# Interface mutations in a minibinder against an Aha1-like domain

The target is Activator of Hsp90 ATPase homologue 1/2-like C-terminal domain-containing protein.

Target sequence: MAEFRDSIEIEAPPQAVFEYLTTNEGMTAWMGQYADLDPVPGGRFTVDIAGYPVRGEYLAVEPFRRVVVSWGFAGSDELPAGASRVEFLLTPIAGGTRVDLRHVNLPEPEVRGHEYGWAHFMPRLAIAGAGGDAGPDRWQPLTD

Starting binder sequence: ELSEEEEKAKRKFGRRLYENAKKRLKELKKEDGGFNPGLIAEAEELLEKFRKSGDFKLFVKMLAVVRKIKRLLQ

Co-folded model of the target and the binder:
Amino acid sequence: MAEFRDSIEIEAPPQAVFEYLTTNEGMTAWMGQYADLDPVPGGRFTVDIAGYPVRGEYLAVEPFRRVVVSWGFAGSDELPAGASRVEFLLTPIAGGTRVDLRHVNLPEPEVRGHEYGWAHFMPRLAIAGAGGDAGPDRWQPLTD
Amino acid sequence: ELSEEEEKAKRKFGRRLYENAKKRLKELKKEDGGFNPGLIAEAEELLEKFRKSGDFKLFVKMLAVVRKIKRLLQ
Repeated sequence: MAEFRDSIEIEAPPQAVFEYLTTNEGMTAWMGQYADLDPVPGGRFTVDIAGYPVRGEYLAVEPFRRVVVSWGFAGSDELPAGASRVEFLLTPIAGGTRVDLRHVNLPEPEVRGHEYGWAHFMPRLAIAGAGGDAGPDRWQPLTD
Repeated sequence: ELSEEEEKAKRKFGRRLYENAKKRLKELKKEDGGFNPGLIAEAEELLEKFRKSGDFKLFVKMLAVVRKIKRLLQ
């Protein structure tokens, strides 16, 4: 099992950034075309990203500080719904918030695609979280 | 609890967001040309509620309405 990490700084307080991880409208500003989110422990985490049906649950929701979801794809044998975990840690800093992402329990065949995806989505979170317009999402999965 | 410094930074950030969004919404309203009057009114109402409350959830909702208007104008 593998782990992916990334870190960004967003010119926004944690209270603003948190909304982009816990609301349907906030999630689709930077990642996916549809979200159905219930941001409490055990609550639904559902995001449709360019035809990928991401499914899981919120595992931790610590207001303005930390969000953990389980993450996988409906119908996938390699990464079933809820089979991995994504942690967003929000730390206040001068000028905004540092967001640390950890994606753990990724099977090796899923690592490259998720590195590619997060490299696309995390800059969009930085733009949207600061109140900007990340624009239409033209992300497409890697071709075989 | 937010410190006094953190609360001041939050208010400063909120004022910046409001002023930028107000300008951009005025421009979008012109571009829309009365085509989506209900959505424009909704965005304006959400932005004013954000100004009064400082609740970023309202700001995020306002931006989602703006994105919907932009999609419809494509």

All structures and binding changes described here are a model's predictions for each variant, not measurements.

## Helices 1 and 3 against the target surface

The first mutant, F56M/R67L, alters binder helix 3, where F56 rests on target P13, Q15 and A16, and R67 lies against target A29 and hydrogen-bonds to the E25 backbone. It is predicted to bind far worse than the start, which remains the working design. No reliable binding pose emerges. Losing the aromatic ring, the hydrogen bond or both could be responsible.

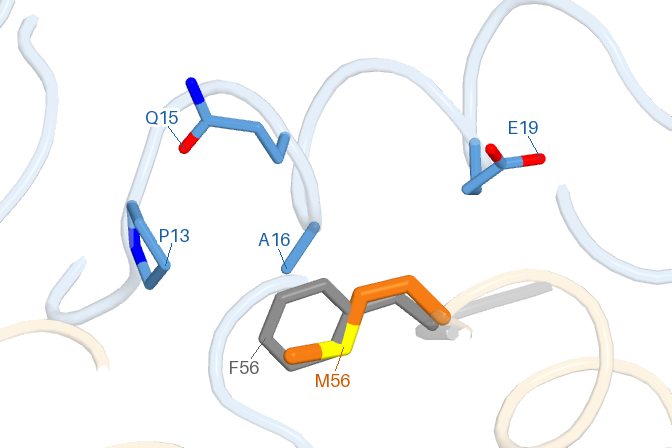
F56M laid onto the earlier design's pose, with the old side chain gray, the new one orange and target P13, Q15, A16 and E19 blue. In every panel, a dashed line is a polar contact in that particular model; the text goes by what most predictions agree on, which may be fewer bonds.

L17Y/R24E changes two helix 1 residues that only graze the target, L17 at A130 and G131, and R24 at G131 and G132. The pair is computed to be unfavorable and is dropped. Y17 packs against target A16 and A130, while E24 makes no stable contact. Burying a hydroxyl or reversing a charge may outweigh the added packing.

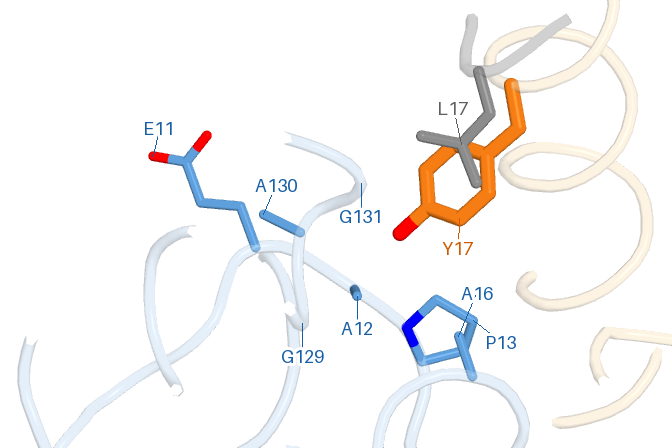
L17Y among target A12, A16, A130 and G131.

F56K/F59H replaces both the ring that covers target P13, Q15 and A16 and its helix 3 neighbor F59, which lies on target G131. The mutant is predicted to be strongly deleterious and is set aside. It cannot be placed on the target with confidence, plausibly because polar side chains make poor partners for this largely nonpolar surface.

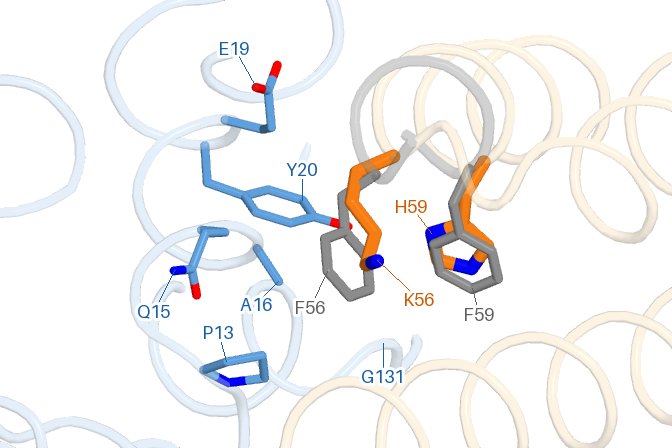
F56K/F59H with target P13, Q15, A16 and G131.

V60K puts lysine in the middle of helix 3, where valine sits against target Y20 and E25. Predicted binding is far worse, so valine stays. The mutant has no dependable pose. Although target acids lie nearby, the site probably lacks room for a long side chain whose charge needs water.

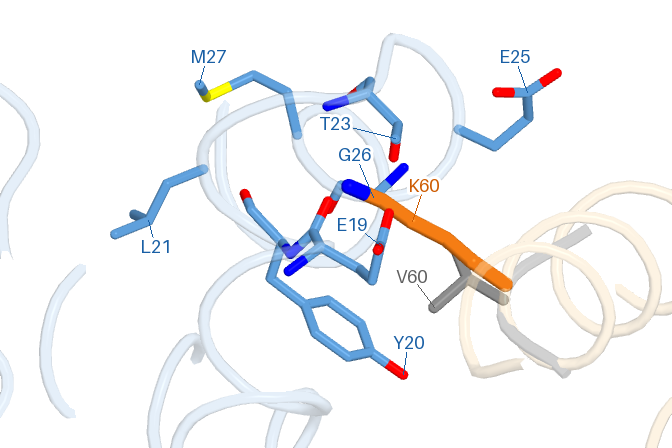
V60K laid onto the earlier design's pose, near target E19, Y20, T23 and E25.

In helix 1, R16N shortens an arginine that hydrogen-bonds to the backbone of target E11. The mutation is predicted to be neutral and is not adopted. N16 has no lasting contact with the target, which suggests that this hydrogen bond contributes little.

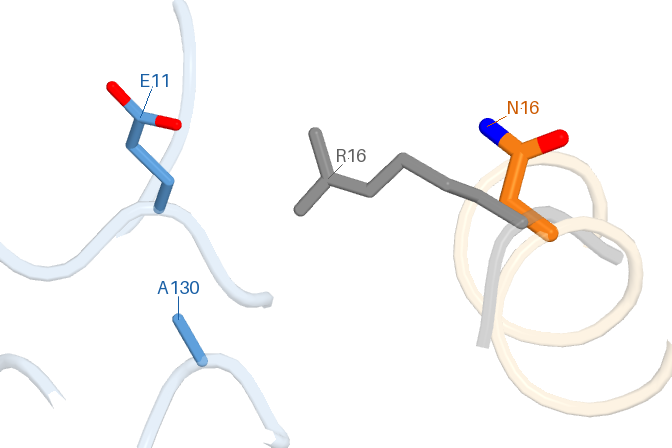
R16N beside target E11 and A130.

V60F exchanges the valine against target Y20 and E25 for an aromatic residue. This is computed to be highly unfavorable, and the working design is unchanged. As with lysine, no convincing pose is found. Since both a charged and a hydrophobic replacement fare badly, their greater size is the likely problem.

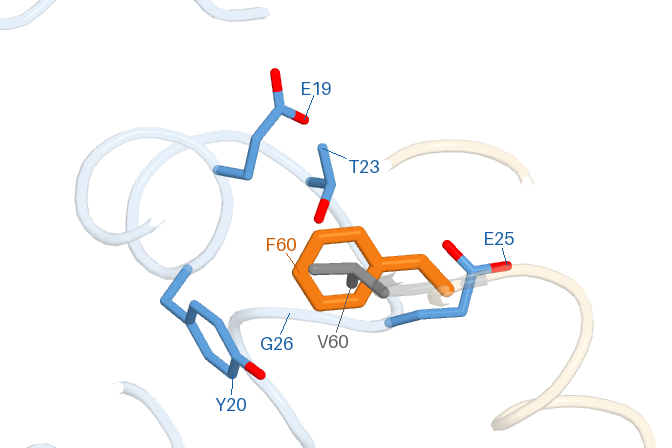
V60F with target E19, Y20, T23 and E25.

K57A trims a helix 3 lysine that lies along target E19 and forms a salt bridge with it. The mutant is predicted to bind about as well, and K57 is retained. A57 only brushes E19. An exposed ion pair often gains little over hydration of the separate charges, which may be the case here.

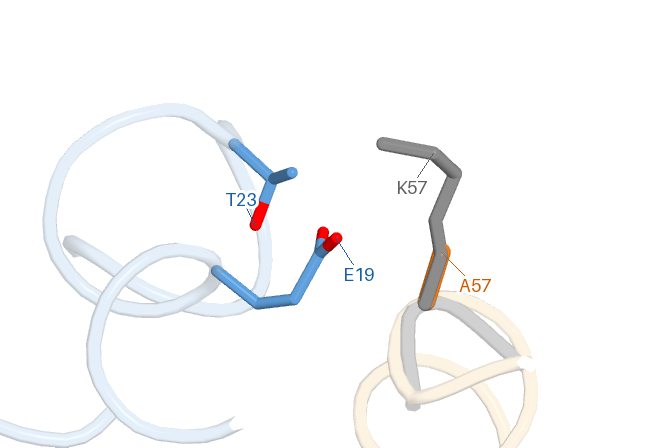
K57A next to target E19 and T23.

## The target's G131 loop and neighboring helices

L63R places a charge on helix 3, where leucine makes only glancing contact with target Y20 and G131. It is predicted to be beneficial and enters the working design. R63 lightly touches target G131, G132 and D133, and binder F13 gains packing on target A16. Attraction to the acidic D133 or a small shift of the binder may help, though such light contacts do not settle the cause.

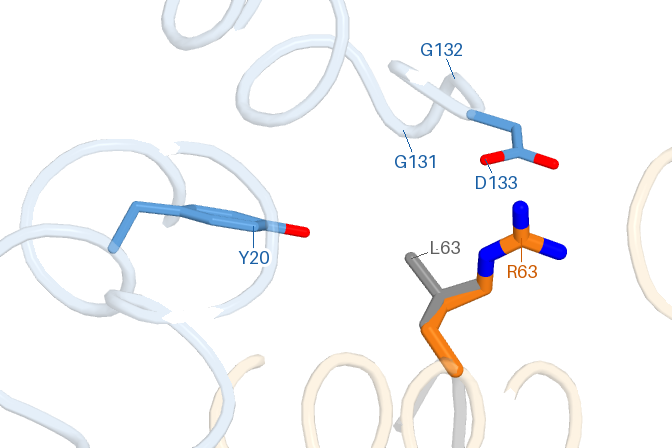
L63R near target Y20, G131, G132 and D133.

F56Y adds a hydroxyl to the ring that, in the L63R design, rests on target Q15 and A16. The mutant is predicted to bind far worse and is discarded. Y56 touches the same residues, so the contacts do not explain the loss. One possibility is that the hydroxyl is shielded from water without gaining a hydrogen-bond partner.

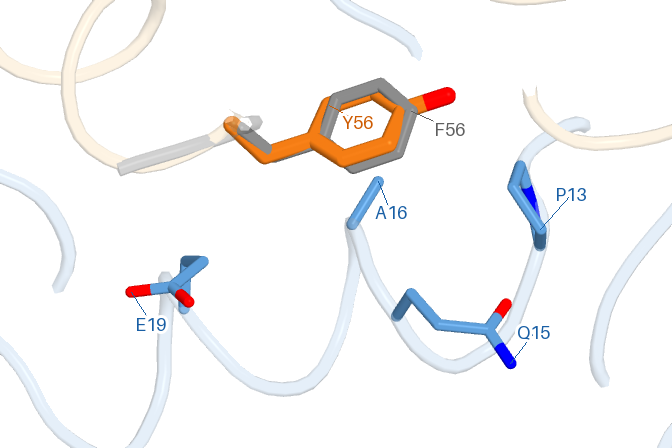
F56Y against target P13, Q15, A16 and E19.

R16K/R24E alters helix 1, where R16 now only skims target E11 and A130, and R24 has no stable contact. The combination is computed to be favorable, and both mutations join L63R in the working design. K16 holds no steady contact, and E24 sits near the like-charged target D133. Neither observation accounts for the gain, which cannot be assigned to one mutation.

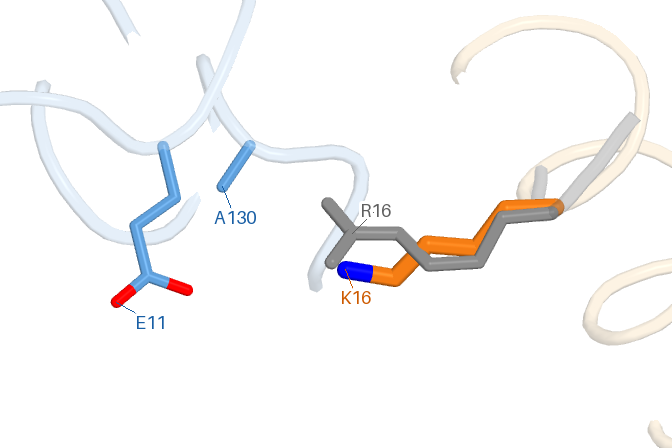
R16K with target E11 and A130.

R67M replaces the helix 3 arginine that hydrogen-bonds to the backbone of target E25 and leans on A29. The change is predicted to be deleterious, so arginine is kept. M67 makes no persistent contact, and binder E24 is no longer close to target D133. Methionine cannot donate the hydrogen bond, which probably helps secure this end of the helix.

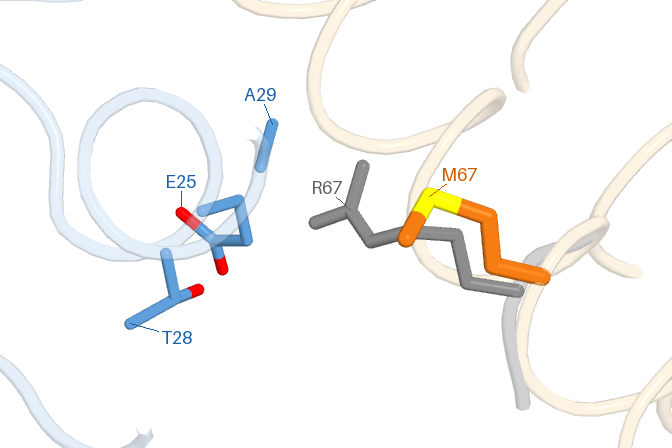
R67M beside target E25, T28 and A29.

## The patch around target P13 and A16 and its rim

L17M/F56L changes the leucine at the edge of target A130 and G131 together with the ring on target Q15 and A16. This mutant is predicted to bind worse and is not carried forward. M17 has no stable contact, L56 still meets Q15 and A16, and binder D55 moves away from target E19. Leucine may cover the patch less well than a flat ring, although M17 could share the cost.

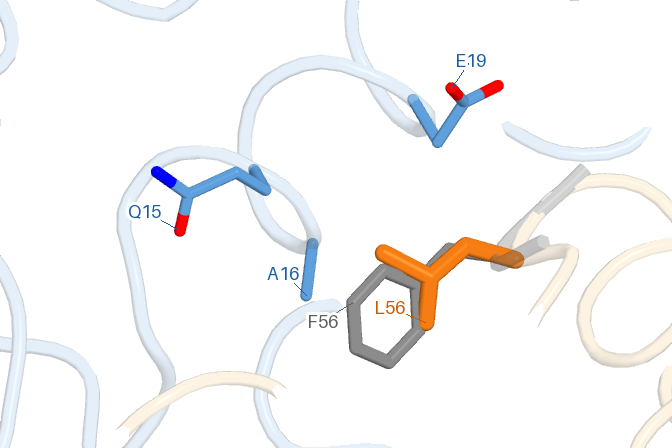
F56L against target Q15, A16 and E19.

L17F enlarges the same helix 1 leucine, which scarcely reaches target A130 and G131. The mutation is predicted to be beneficial and is added to the working design. F17 packs against target A12, A16, A130 and G131. Binder F13 shifts from target A16 and A130 to E11 and G96, and binder E6 gains a salt bridge with target R65. The ring probably fills a shallow hollow lined by alanine and glycine, without the hydroxyl that tyrosine brought in L17Y/R24E.

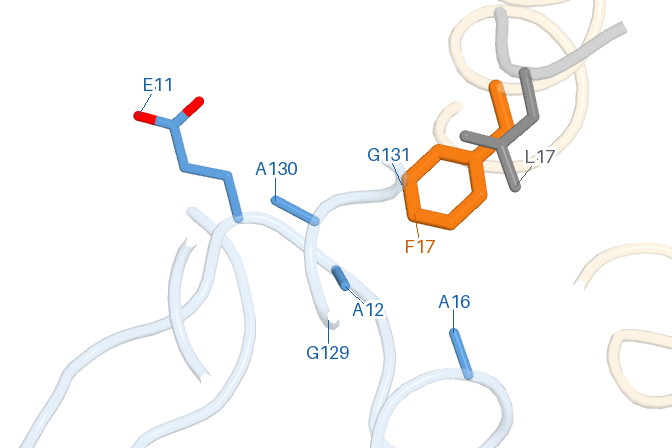
L17F among target A12, A16, A130 and G131.

K57Y substitutes tyrosine for the lysine paired with target E19. The effect is computed to be neutral, and lysine stays. Y57 spreads over target E19, T23 and E25 and hydrogen-bonds to E25, while binder V60 picks up contact with E19. These gains may merely offset the loss of the salt bridges from binder K57 and E6.

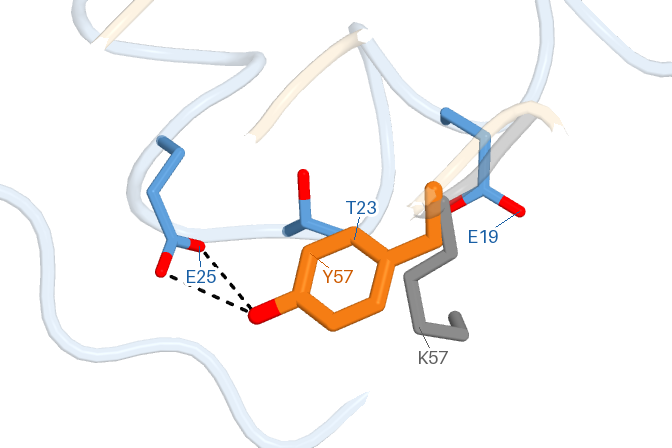
K57Y with target E19, T23 and E25.

F13Y extends the helix 1 ring that lies across target E11, A12, P13 and G96. Predicted binding is about the same, and the mutation is not taken up. Y13 keeps those contacts and adds a hydrogen bond to the backbone of target G95. The hydroxyl seems to fit, but its new bond may only repay those it gives up with water.

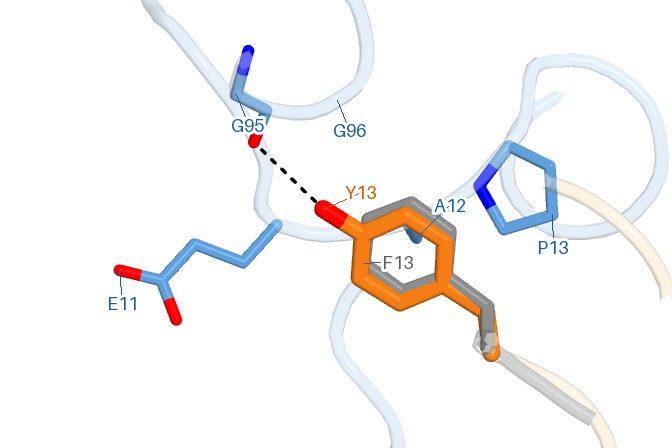
F13Y near target E11, A12, P13, G95 and G96.

E6P/F56I changes the helix 1 glutamate that pairs with target R65 and the ring now seated on target P13, Q15 and A16. The pair is computed to be unfavorable and is dropped. P6 has no steady contact, and I56 meets target A16 and E19. Binder L2 and K10 both leave target Q15, binder D55 moves off E19, and binder R63 settles against D133. The lost salt bridge, proline's effect on the helix and the different shape of isoleucine could each contribute.

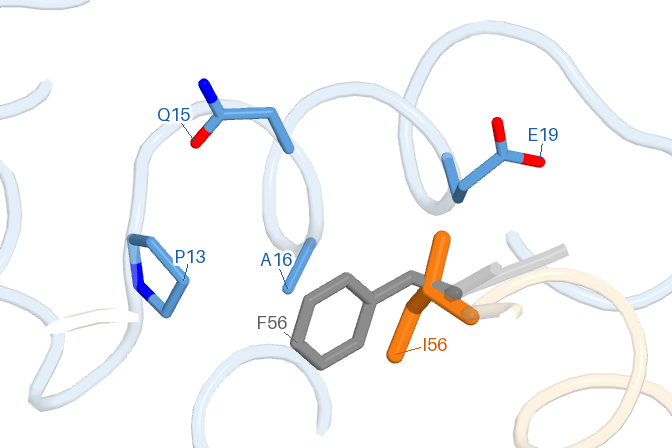
F56I with target P13, Q15, A16 and E19.

L2A shortens a leucine in the binder's N-terminal loop that touches target Q15. It is predicted to be neutral, leaving the working design as it is. A2 loses the contact, while binder K10 gains one with target P13. Packing by this loop appears to be dispensable.

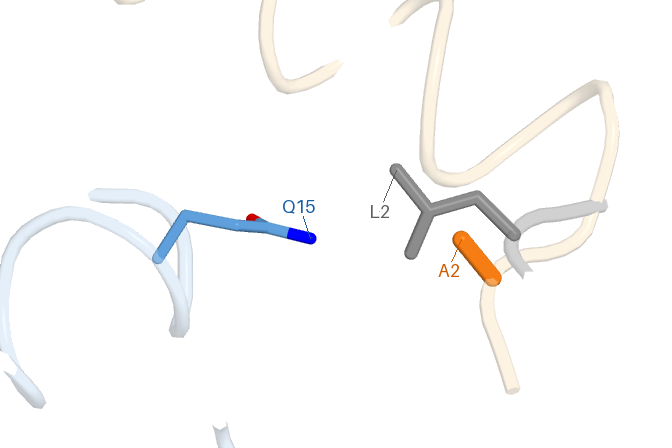
L2A beside target Q15.

F13Y/F56H modifies two binder rings, F13 on target E11, A12, P13 and G96, and F56 on target P13, Q15 and A16. The mutant is predicted to bind worse and is set aside. Y13 again bonds to the G95 backbone but loses G96, H56 keeps only Q15 and A16, and binder K10 leaves Q15. Because F13Y alone is predicted to be neutral, the smaller, more polar histidine is the likely cause.

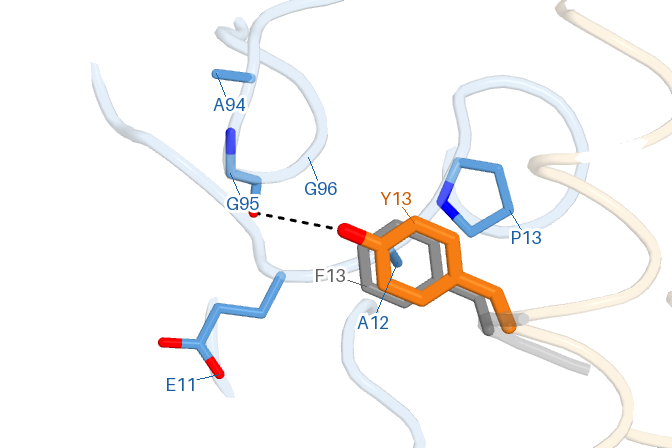
F13Y among target E11, A12, P13, G95 and G96.

F13H/F17K replaces the adjacent helix 1 rings, F13 on target E11, A12, P13 and G96, and F17 on target A12, A16, A130 and G131. Together the mutations are predicted to be strongly deleterious, and neither is kept. H13 retains only A12 and P13, while K17 touches A130 and hydrogen-bonds to the E11 backbone. Binder V60 gains contact with target E19 as binder D55 moves away from it. The new hydrogen bond probably cannot make up for the reduced nonpolar packing.

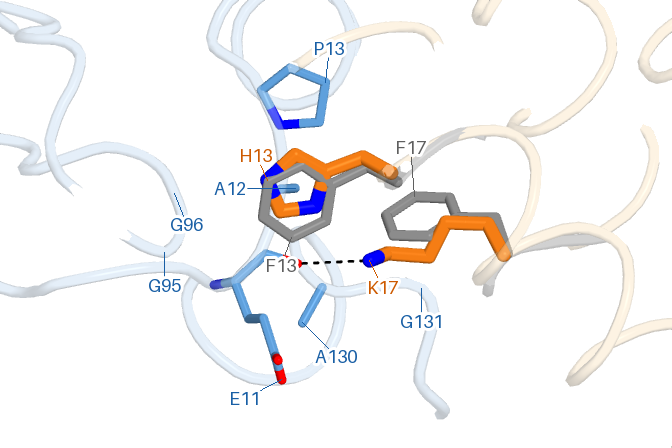
F13H/F17K with target E11, A12, P13, A130 and G131.

## The complete interface

The best design overall carries R16K/L17F/R24E/L63R. It is predicted to bind far better than the start, with a confidently modelled interface in which binder K16 forms a salt bridge with target E11.

Final binder sequence: ELSEEEEKAKRKFGRKFYENAKKELKELKKEDGGFNPGLIAEAEELLEKFRKSGDFKLFVKMRAVVRKIKRLLQ

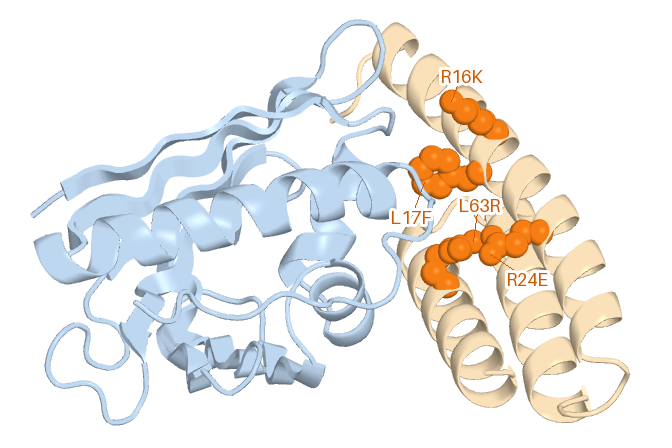
The whole final complex, with the target pale blue, the binder pale orange and the side chains that differ from the start as orange spheres.

The predictions favor a binder that lays aromatic rings from positions 13, 17 and 56 over the small target residues A12, P13, A16, A130 and G131. Position 56 prefers phenylalanine: every mutant that replaces it is predicted to bind worse, although only tyrosine is tested alone. Position 17 gains from phenylalanine over leucine, and position 13 accepts phenylalanine or tyrosine. Smaller polar or charged residues in this cluster are disfavored.

Along helix 3, the predictions favor a compact valine at position 60 against target Y20 and E25, where long or bulky side chains are best avoided. Arginine is preferred to leucine at 63, near target D133, and to methionine at 67, where it reaches the backbone of target E25. Binder positions 2, 16 and 57 are more forgiving, and the hydrogen bonds added by tyrosine at 13 or 57 bring no net predicted gain. Above all, the modelled interface rewards well-fitted nonpolar side chains at its center, flanked by arginines at 63 and 67.